Student: The target is a DUF6036 domain-containing protein from Microbacteriaceae: MPDDQAQLFTATEILELLAELGDRLASRHETIDAYVVGGAAIAVILDSRKSTEDVDALFSNLRLAIEVGEEIAAERGLPAHWLNSSIQSYIPSWAKTEDTEAKTMVLGGLTVRLASPRWLLAMKMAAGRLKDRRDIADLIRFLDLHSAEEIVDWTIEVHGEGSVILQDSRESLIWQAEEMLRLAWPEG

The starting binder is a nanobody, numbered sequentially rather than by an antibody scheme: QVQLVESGGGLVQPGGSLRLSCVDSRSLIRNNDVNWYRQAPGKERELVAALFLTGVPMYADSVKGRFTISRDNAKNTVYLQMRDLKPEDTAVYYCNLDDYRPPGNSPWGQGTQVTVSS

Predicted complex (target, then binder):
Amino acid sequence: MPDDQAQLFTATEILELLAELGDRLASRHETIDAYVVGGAAIAVILDSRKSTEDVDALFSNLRLAIEVGEEIAAERGLPAHWLNSSIQSYIPSWAKTEDTEAKTMVLGGLTVRLASPRWLLAMKMAAGRLKDRRDIADLIRFLDLHSAEEIVDWTIEVHGEGSVILQDSRESLIWQAEEMLRLAWPEG
Amino acid sequence: QVQLVESGGGLVQPGGSLRLSCVDSRSLIRNNDVNWYRQAPGKERELVAALFLTGVPMYADSVKGRFTISRDNAKNTVYLQMRDLKPEDTAVYYCNLDDYRPPGNSPWGQGTQVTVSS
Repeated sequence: MPDDQAQLFTATEILELLAELGDRLASRHETIDAYVVGGAAIAVILDSRKSTEDVDALFSNLRLAIEVGEEIAAERGLPAHWLNSSIQSYIPSWAKTEDTEAKTMVLGGLTVRLASPRWLLAMKMAAGRLKDRRDIADLIRFLDLHSAEEIVDWTIEVHGEGSVILQDSRESLIWQAEEMLRLAWPEG
Repeated sequence: QVQLVESGGGLVQPGGSLRLSCVDSRSLIRNNDVNWYRQAPGKERELVAALFLTGVPMYADSVKGRFTISRDNAKNTVYLQMRDLKPEDTAVYYCNLDDYRPPGNSPWGQGTQVTVSS
């Protein structure tokens, strides 16, 4: 019996939906850049067995992205907000241009940039959410990181000194990074 | 030192097939995402296929359904199987890895030329 929790999308479904968005944009002779973050980027890059509730991104044209995303949702029976930009209050706006490691691919009228693992780590470290602990540990293992100071230095570099997003003290961030390292490397 | 070496390009007619190879003597492909890019004269290098460590592939719309990326970790080799080739596929093709650690620099190889012409 399926649980009526939020819709969950696999990596394959995410890529199919992004391709559909691209097709519709091309049909309208429109283009959008999307910097895809969060669980969708994690599912594609790190662990295809993971699923996510939505595709969260920074868009070059938010209104059009949401409009077309809602059309897709209506036709496929998806939640209206499957495509959204709820993260935009929680990441630095320069991430979409400064993440030079982001994997970029053109899908019709959509240019997808998948946030790089290093940038995803910095974003999740700043959010400080319990639900992100597993993702942070996965990113630490993927990046083969072993130093709390390295993780924190990068997090601060991404967000900038005095960031309104990154409000924890350096010592608090070090403590958090040490916890995540123990989760990532339980044998040492 | 040792770089990724691309091969398998050539001149083919429209509708033809080629299989590109990319050999990594340092055995780094088993631990990294692998990619194929292409660059046509006067154009920017573009990603056409990626294969994440998760096994999930991603393809540019222009090649979806015609190209297949794969890897063989035992041979330290990444492949790009190209089918139904079109003149628009004419480019120099490069492979690379996503390298997230110092030195961080992943120099591009020489690439392999694919030319699709009647």

Where do they meet?

Tutor: All structures and outcomes here are computed, with no experimental backing. The binder's CDR2 covers a hydrophobic patch including target Val44, Ile45, Met105 and Leu114, while CDR3 reaches target Phe142 and Leu143. Target Lys103 lies among several binder side chains, forming a hydrogen bond with Asn35 and a salt bridge with Asp98.

Student: Binder Ala50 and Asp98 both contact that lysine, while Tyr59 grazes target Met105 and Leu107. Can Ala50Gly/Tyr59Asn/Asp98Asn out-bind the starting design?

Tutor: No, it is predicted to fall far short, with no reliable binding pose. Removing the charge that pairs with target Lys103 is a plausible cause, though the replacements cannot be separated. The starting design remains the current lead.

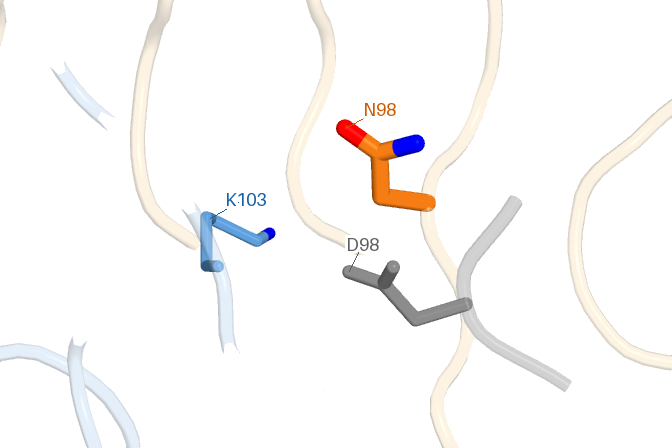
Binder Asp98Asn beside target Lys103, with the old side chain gray, the new one orange and the target blue. Dashes in these pictures mark polar contacts in a single prediction; the text follows the consensus of the predictions, so the two can differ.

Student: Binder Asn32 has no steady contact. Thr54 hydrogen-bonds to the target's Val44 backbone and rests against Leu46, Asp47 and Ser48. Should we expect Asn32Ser/Thr54Ser to improve binding?

Tutor: Yes, improvement is expected, and this becomes the current lead. Ser54 keeps those contacts and adds hydrogen bonds from its backbone to target Ile45 and Ser48. Binder Asp33 also gains packing and a salt bridge with target Lys103. Losing threonine's methyl may let the loop settle closer, but either replacement could be responsible.

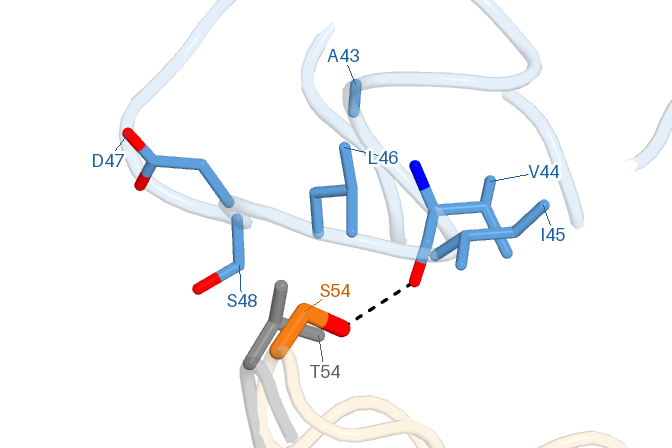
Binder Thr54Ser with the target stretch from Ala43 to Ser48.

Student: Binder Phe52 lies against target Val44, Ile45, Lys103 and Leu114, and binder Tyr100 against target Ile45, Pro117 and Phe142. What does Phe52Leu/Tyr100Gln do to affinity?

Tutor: It lowers predicted affinity sharply, and no convincing complex forms. Leucine and glutamine probably cover these largely nonpolar surfaces less well than the rings, though which loss matters more is unclear.

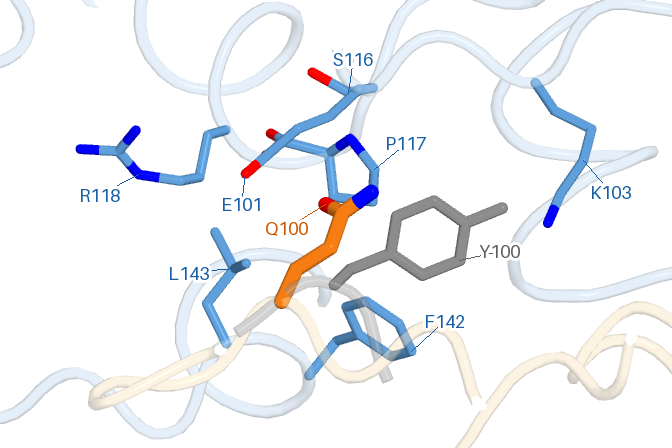
Binder Tyr100Gln near target Pro117, Phe142 and Leu143.

Student: Binder Asp33 pairs with target Lys103, Ala50 touches the same lysine, and Tyr59 skims the interface edge. With Asp33Gln/Ala50Asp/Tyr59Glu, does the binder hold on any differently?

Tutor: Yes, its modelled hold is far weaker, without a dependable pose. Glutamine cannot keep the salt bridge, and aspartate may be too large and polar for alanine's space, even beside a lysine.

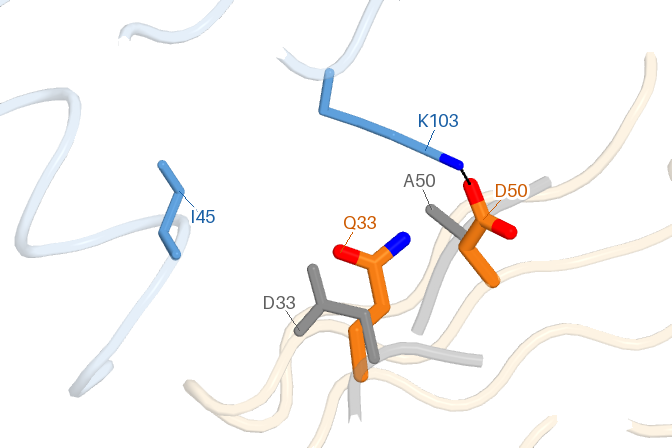
Binder Asp33Gln/Ala50Asp with target Ile45 and Lys103.

Student: Binder Tyr59 brushes target Met105 and Leu107, and binder Arg101 leans on target Leu143. Good or bad for binding: Tyr59Lys/Arg101Tyr?

Tutor: Very bad, by prediction, and the binder cannot be placed with confidence. Those modest contacts hardly explain so large a drop. Tyr59 might support the nanobody's own structure, or position 101 might need arginine's flexible reach.

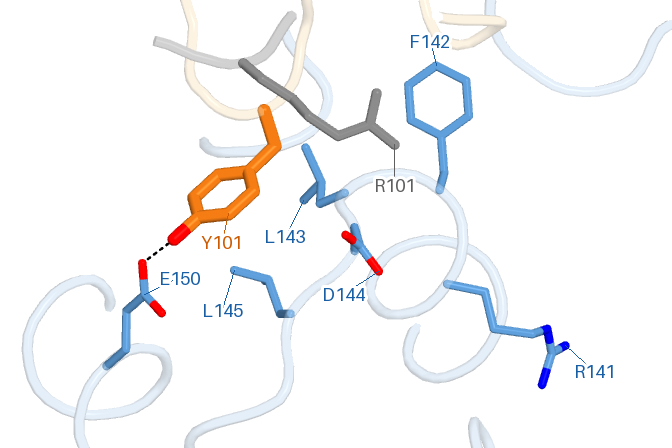
Binder Arg101Tyr near target Arg141, Phe142, Leu143 and Asp144.

Student: Binder Asp33 has its salt bridge to target Lys103, while binder Asp99 only just reaches target Phe142. Is Asp33Tyr/Asp99Tyr better, worse or a tie?

Tutor: Worse, by a wide predicted margin, with no trustworthy pose. Trading a charge partner of the lysine for a bulky ring is a likely cost, although Tyr99 could contribute too.

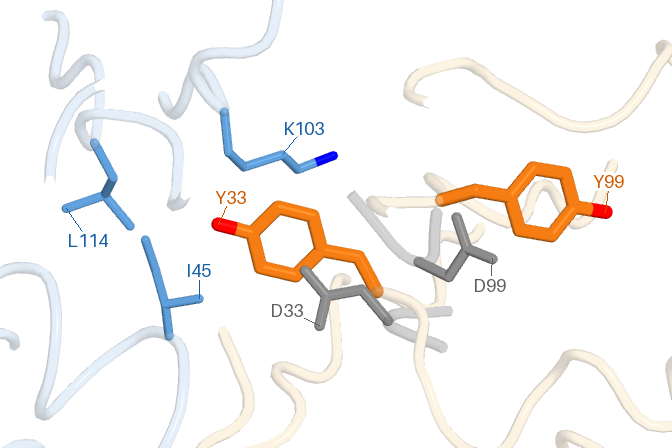
Binder Asp33Tyr/Asp99Tyr with target Ile45, Lys103 and Leu114.

Student: Binder Tyr100 covers target Ile45, Pro117 and Phe142, and binder Arg101 meets target Leu143. Can Tyr100Phe/Arg101His out-bind the current lead?

Tutor: No, it is predicted to fall short. Phe100 exchanges target Ile45 for Leu143, and His101 scarcely reaches target Leu143 and Asp144. Binder Pro103 picks up target Arg118, but Asp33 loses its packing against the lysine. The missing hydroxyl or the shorter histidine may shift the loop unfavorably.

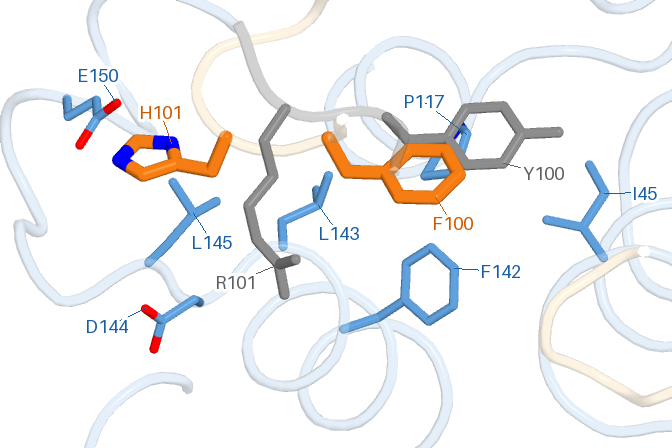
Binder Tyr100Phe/Arg101His with target Ile45, Pro117, Phe142, Leu143 and Asp144.

Student: Asp98Asn/Tyr100Phe alters that same tyrosine and an aspartate paired with target Lys103. Should we expect improvement?

Tutor: No, expect a steep decline, with no credible pose. The previous design still docks with Phe100, so suspicion falls on the lost salt bridge, although Asp98Asn is not isolated here.

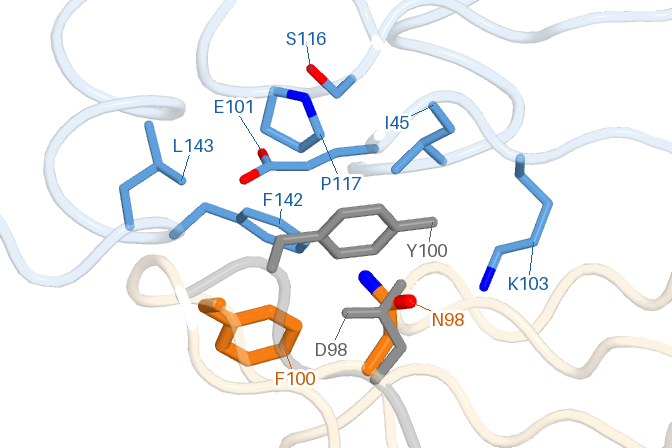
Binder Asp98Asn/Tyr100Phe with target Ile45, Lys103, Pro117 and Phe142.

Student: Binder Asp99 makes only glancing contact with target Phe142. What does Asp99Asn alone do to affinity?

Tutor: It raises predicted affinity, so it joins Asn32Ser/Thr54Ser in the current lead. Asn99 touches Phe142 just as lightly, so contacts do not explain the gain. Perhaps shedding a charge with no target partner makes the loop easier to bring out of water.

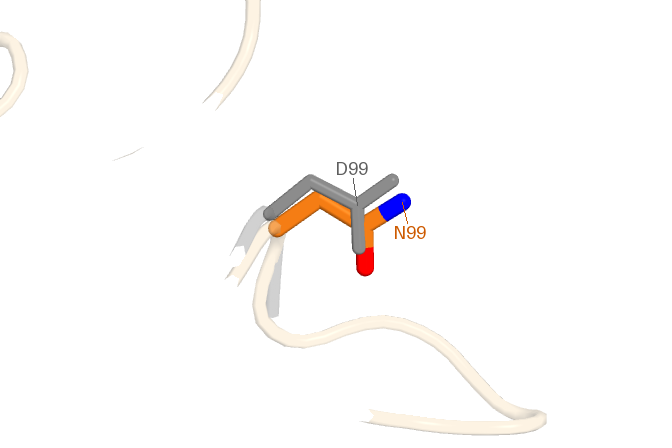
Binder Asp99Asn, with no target residue close enough to be drawn.

Student: Binder Tyr100 still sits against target Ile45, Pro117 and Phe142. If we swap in Tyr100Pro, does the hold change?

Tutor: Yes, the binder loses much of its predicted hold. Pro100 makes no lasting contact. Binder Asn35 gains packing against target Lys103 as Asp33 loses it, and binder Arg101 leaves target Leu143. Proline is smaller and restricts the backbone, which in this sequence may draw the loop away.

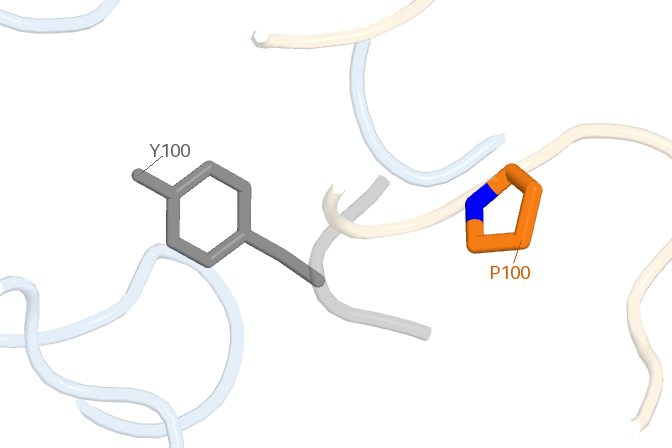
Binder Tyr100Pro, with the old binder laid onto the new pose and no target residue near enough to draw.

Student: Val34Ser/Tyr100Pro replaces that tyrosine along with binder Val34, which has no steady target contact. Good or bad?

Tutor: Bad, with predicted binding far below the current lead. Neither new residue engages the target consistently. Binder Asn99 now rests on target Phe142, but Asp33 and Ala60 lose their packing against target Lys103 and Met105, respectively. Ser34 apparently cannot make up for the missing ring.

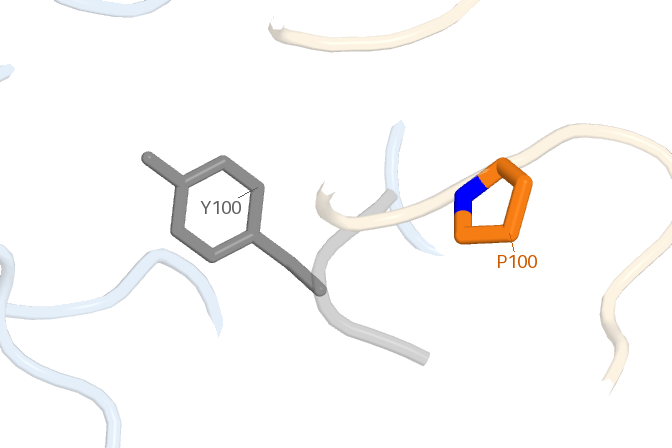
Binder Tyr100Pro in the Val34Ser/Tyr100Pro pose, with the old binder overlaid and no target residue within drawing range.

Student: Binder Arg30 also lacks a regular target partner. Replacing it with the same tyrosine's removal gives Arg30Ser/Tyr100Pro: better, worse or a tie?

Tutor: Far worse, as computed. Ser30 finds no steady partner either. Pro100 does reach target Phe142 and Leu143, but binder Arg101 loses Leu143 and Asp33 loses its packing against the lysine. Contact by proline alone seems insufficient.

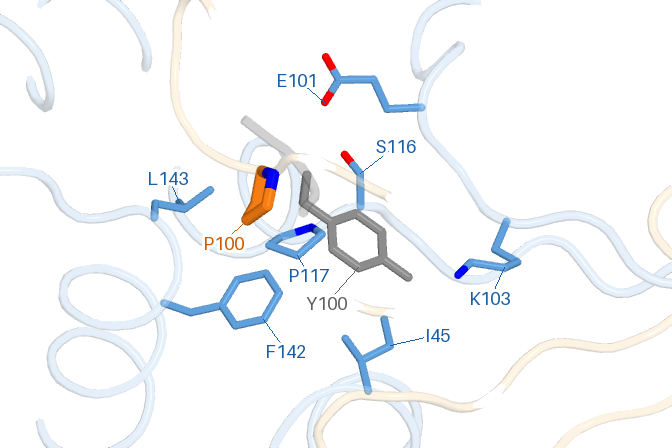
Binder Tyr100Pro with target Ile45, Pro117, Phe142 and Leu143.

Student: Binder Asn31 has no stable contact, Val56 touches target Ala11, and Tyr100 covers its patch around target Pro117. Can Asn31Ile/Val56Ile/Tyr100Pro out-bind the current lead?

Tutor: No, it falls far short in the prediction, leaving no reliable pose to inspect. Losing the tyrosine may contribute, and a hydrophobic Ile31 could disturb CDR1, but the effects are entangled.

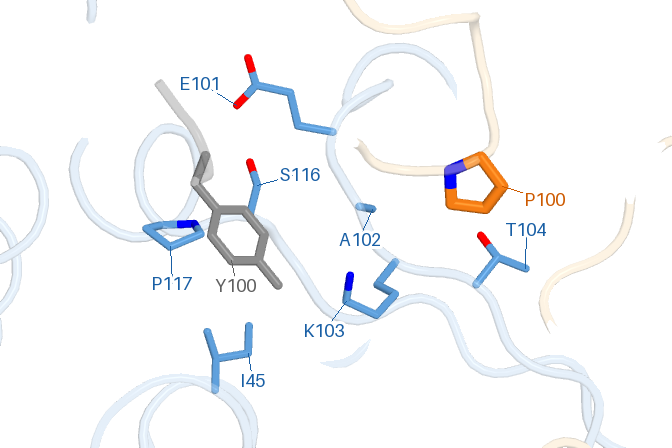
Binder Tyr100Pro laid onto the earlier design's pose, near target Ile45, Glu101, Lys103 and Pro117.

Student: Binder Val56 meets target Ala11, while binder Pro102 has no consistent contact. If we introduce Val56Ile/Pro102Arg, should we expect improvement?

Tutor: No, expect no meaningful change, and the current lead stays. The longer Ile56 reaches target Ser48 as well as Ala11. Arg102 has no steady partner, though binder Arg101 gains a hydrogen bond to the target's Arg141 backbone. These additions are presumably too small to matter here.

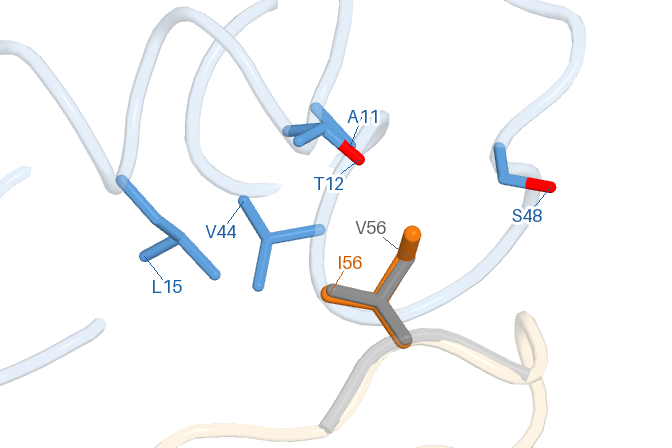
Binder Val56Ile with target Ala11, Thr12, Leu15, Val44 and Ser48.

Student: Val56Ile/Tyr100Pro/Pro102Arg changes those same residues plus the tyrosine lying on target Ile45, Pro117 and Phe142. What does it do to affinity?

Tutor: It raises predicted affinity and becomes the current lead. Pro100 rests on target Phe142, the Ile56 and Arg101 gains recur, and binder Pro103 meets target Glu101. Binder Asp33 and Ser54 lose packing against target Lys103 and Ser48, respectively, but keep their polar bonds to them.

Tyr100Pro alone is strongly unfavorable and the other pair is neutral, so the benefit depends on the combination. Perhaps removing proline at 102 frees the loop to accommodate one at 100, though Ile56 may also contribute.

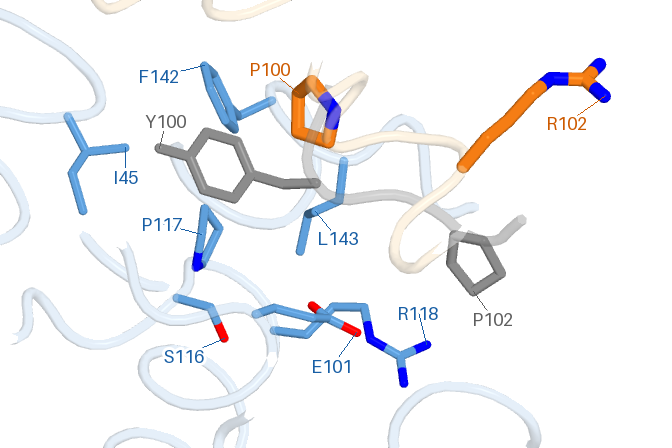
Binder Tyr100Pro/Pro102Arg with target Glu101, Pro117, Arg118 and Phe142.

Student: Which design is best overall?

Tutor: That one, carrying Asn32Ser/Thr54Ser/Val56Ile/Asp99Asn/Tyr100Pro/Pro102Arg. It has a confidently modelled interface and is predicted to bind far better than the start. Its sequence is: QVQLVESGGGLVQPGGSLRLSCVDSRSLIRNSDVNWYRQAPGKERELVAALFLSGIPMYADSVKGRFTISRDNAKNTVYLQMRDLKPEDTAVYYCNLDNPRRPGNSPWGQGTQVTVSS

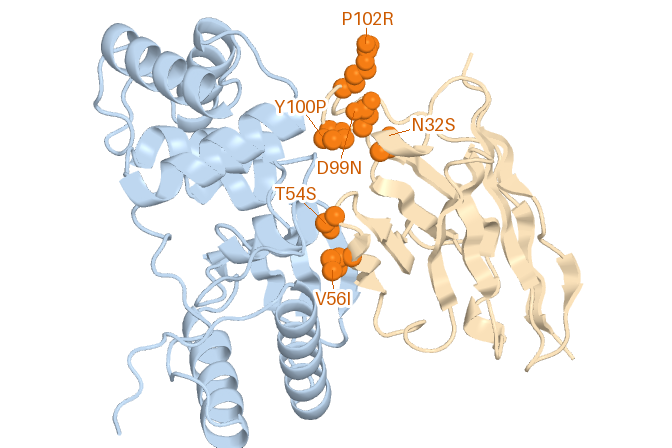
The whole final complex, with the target pale blue, the binder pale orange and side chains that differ from the start as orange spheres.

Student: What does this target want from a binder?

Tutor: The predictions favor surrounding target Lys103 with acidic Asp33 and Asp98, hydrogen-bonding Asn35 and small Ala50. On the hydrophobic patch, they favor aromatic Phe52, accompanied by the binder's unchanged Leu47 and Met58. A small hydroxyl side chain at binder position 54 suits the target's Val44 backbone, and valine or isoleucine fits at 56.

In CDR3, they favor neutral Asn99 and a long Arg101 reaching the target's Arg141 to Asp144 stretch. Position 100 should cover target Phe142, with tyrosine, or with proline when Ile56 and Arg102 accompany it.

They argue against Pro100 without that support. Designs that remove either acid, shrink Phe52, or replace Ala50, Tyr59 or Arg101 also fare poorly, so the predictions favor keeping those residues, although that evidence comes only from combined replacements.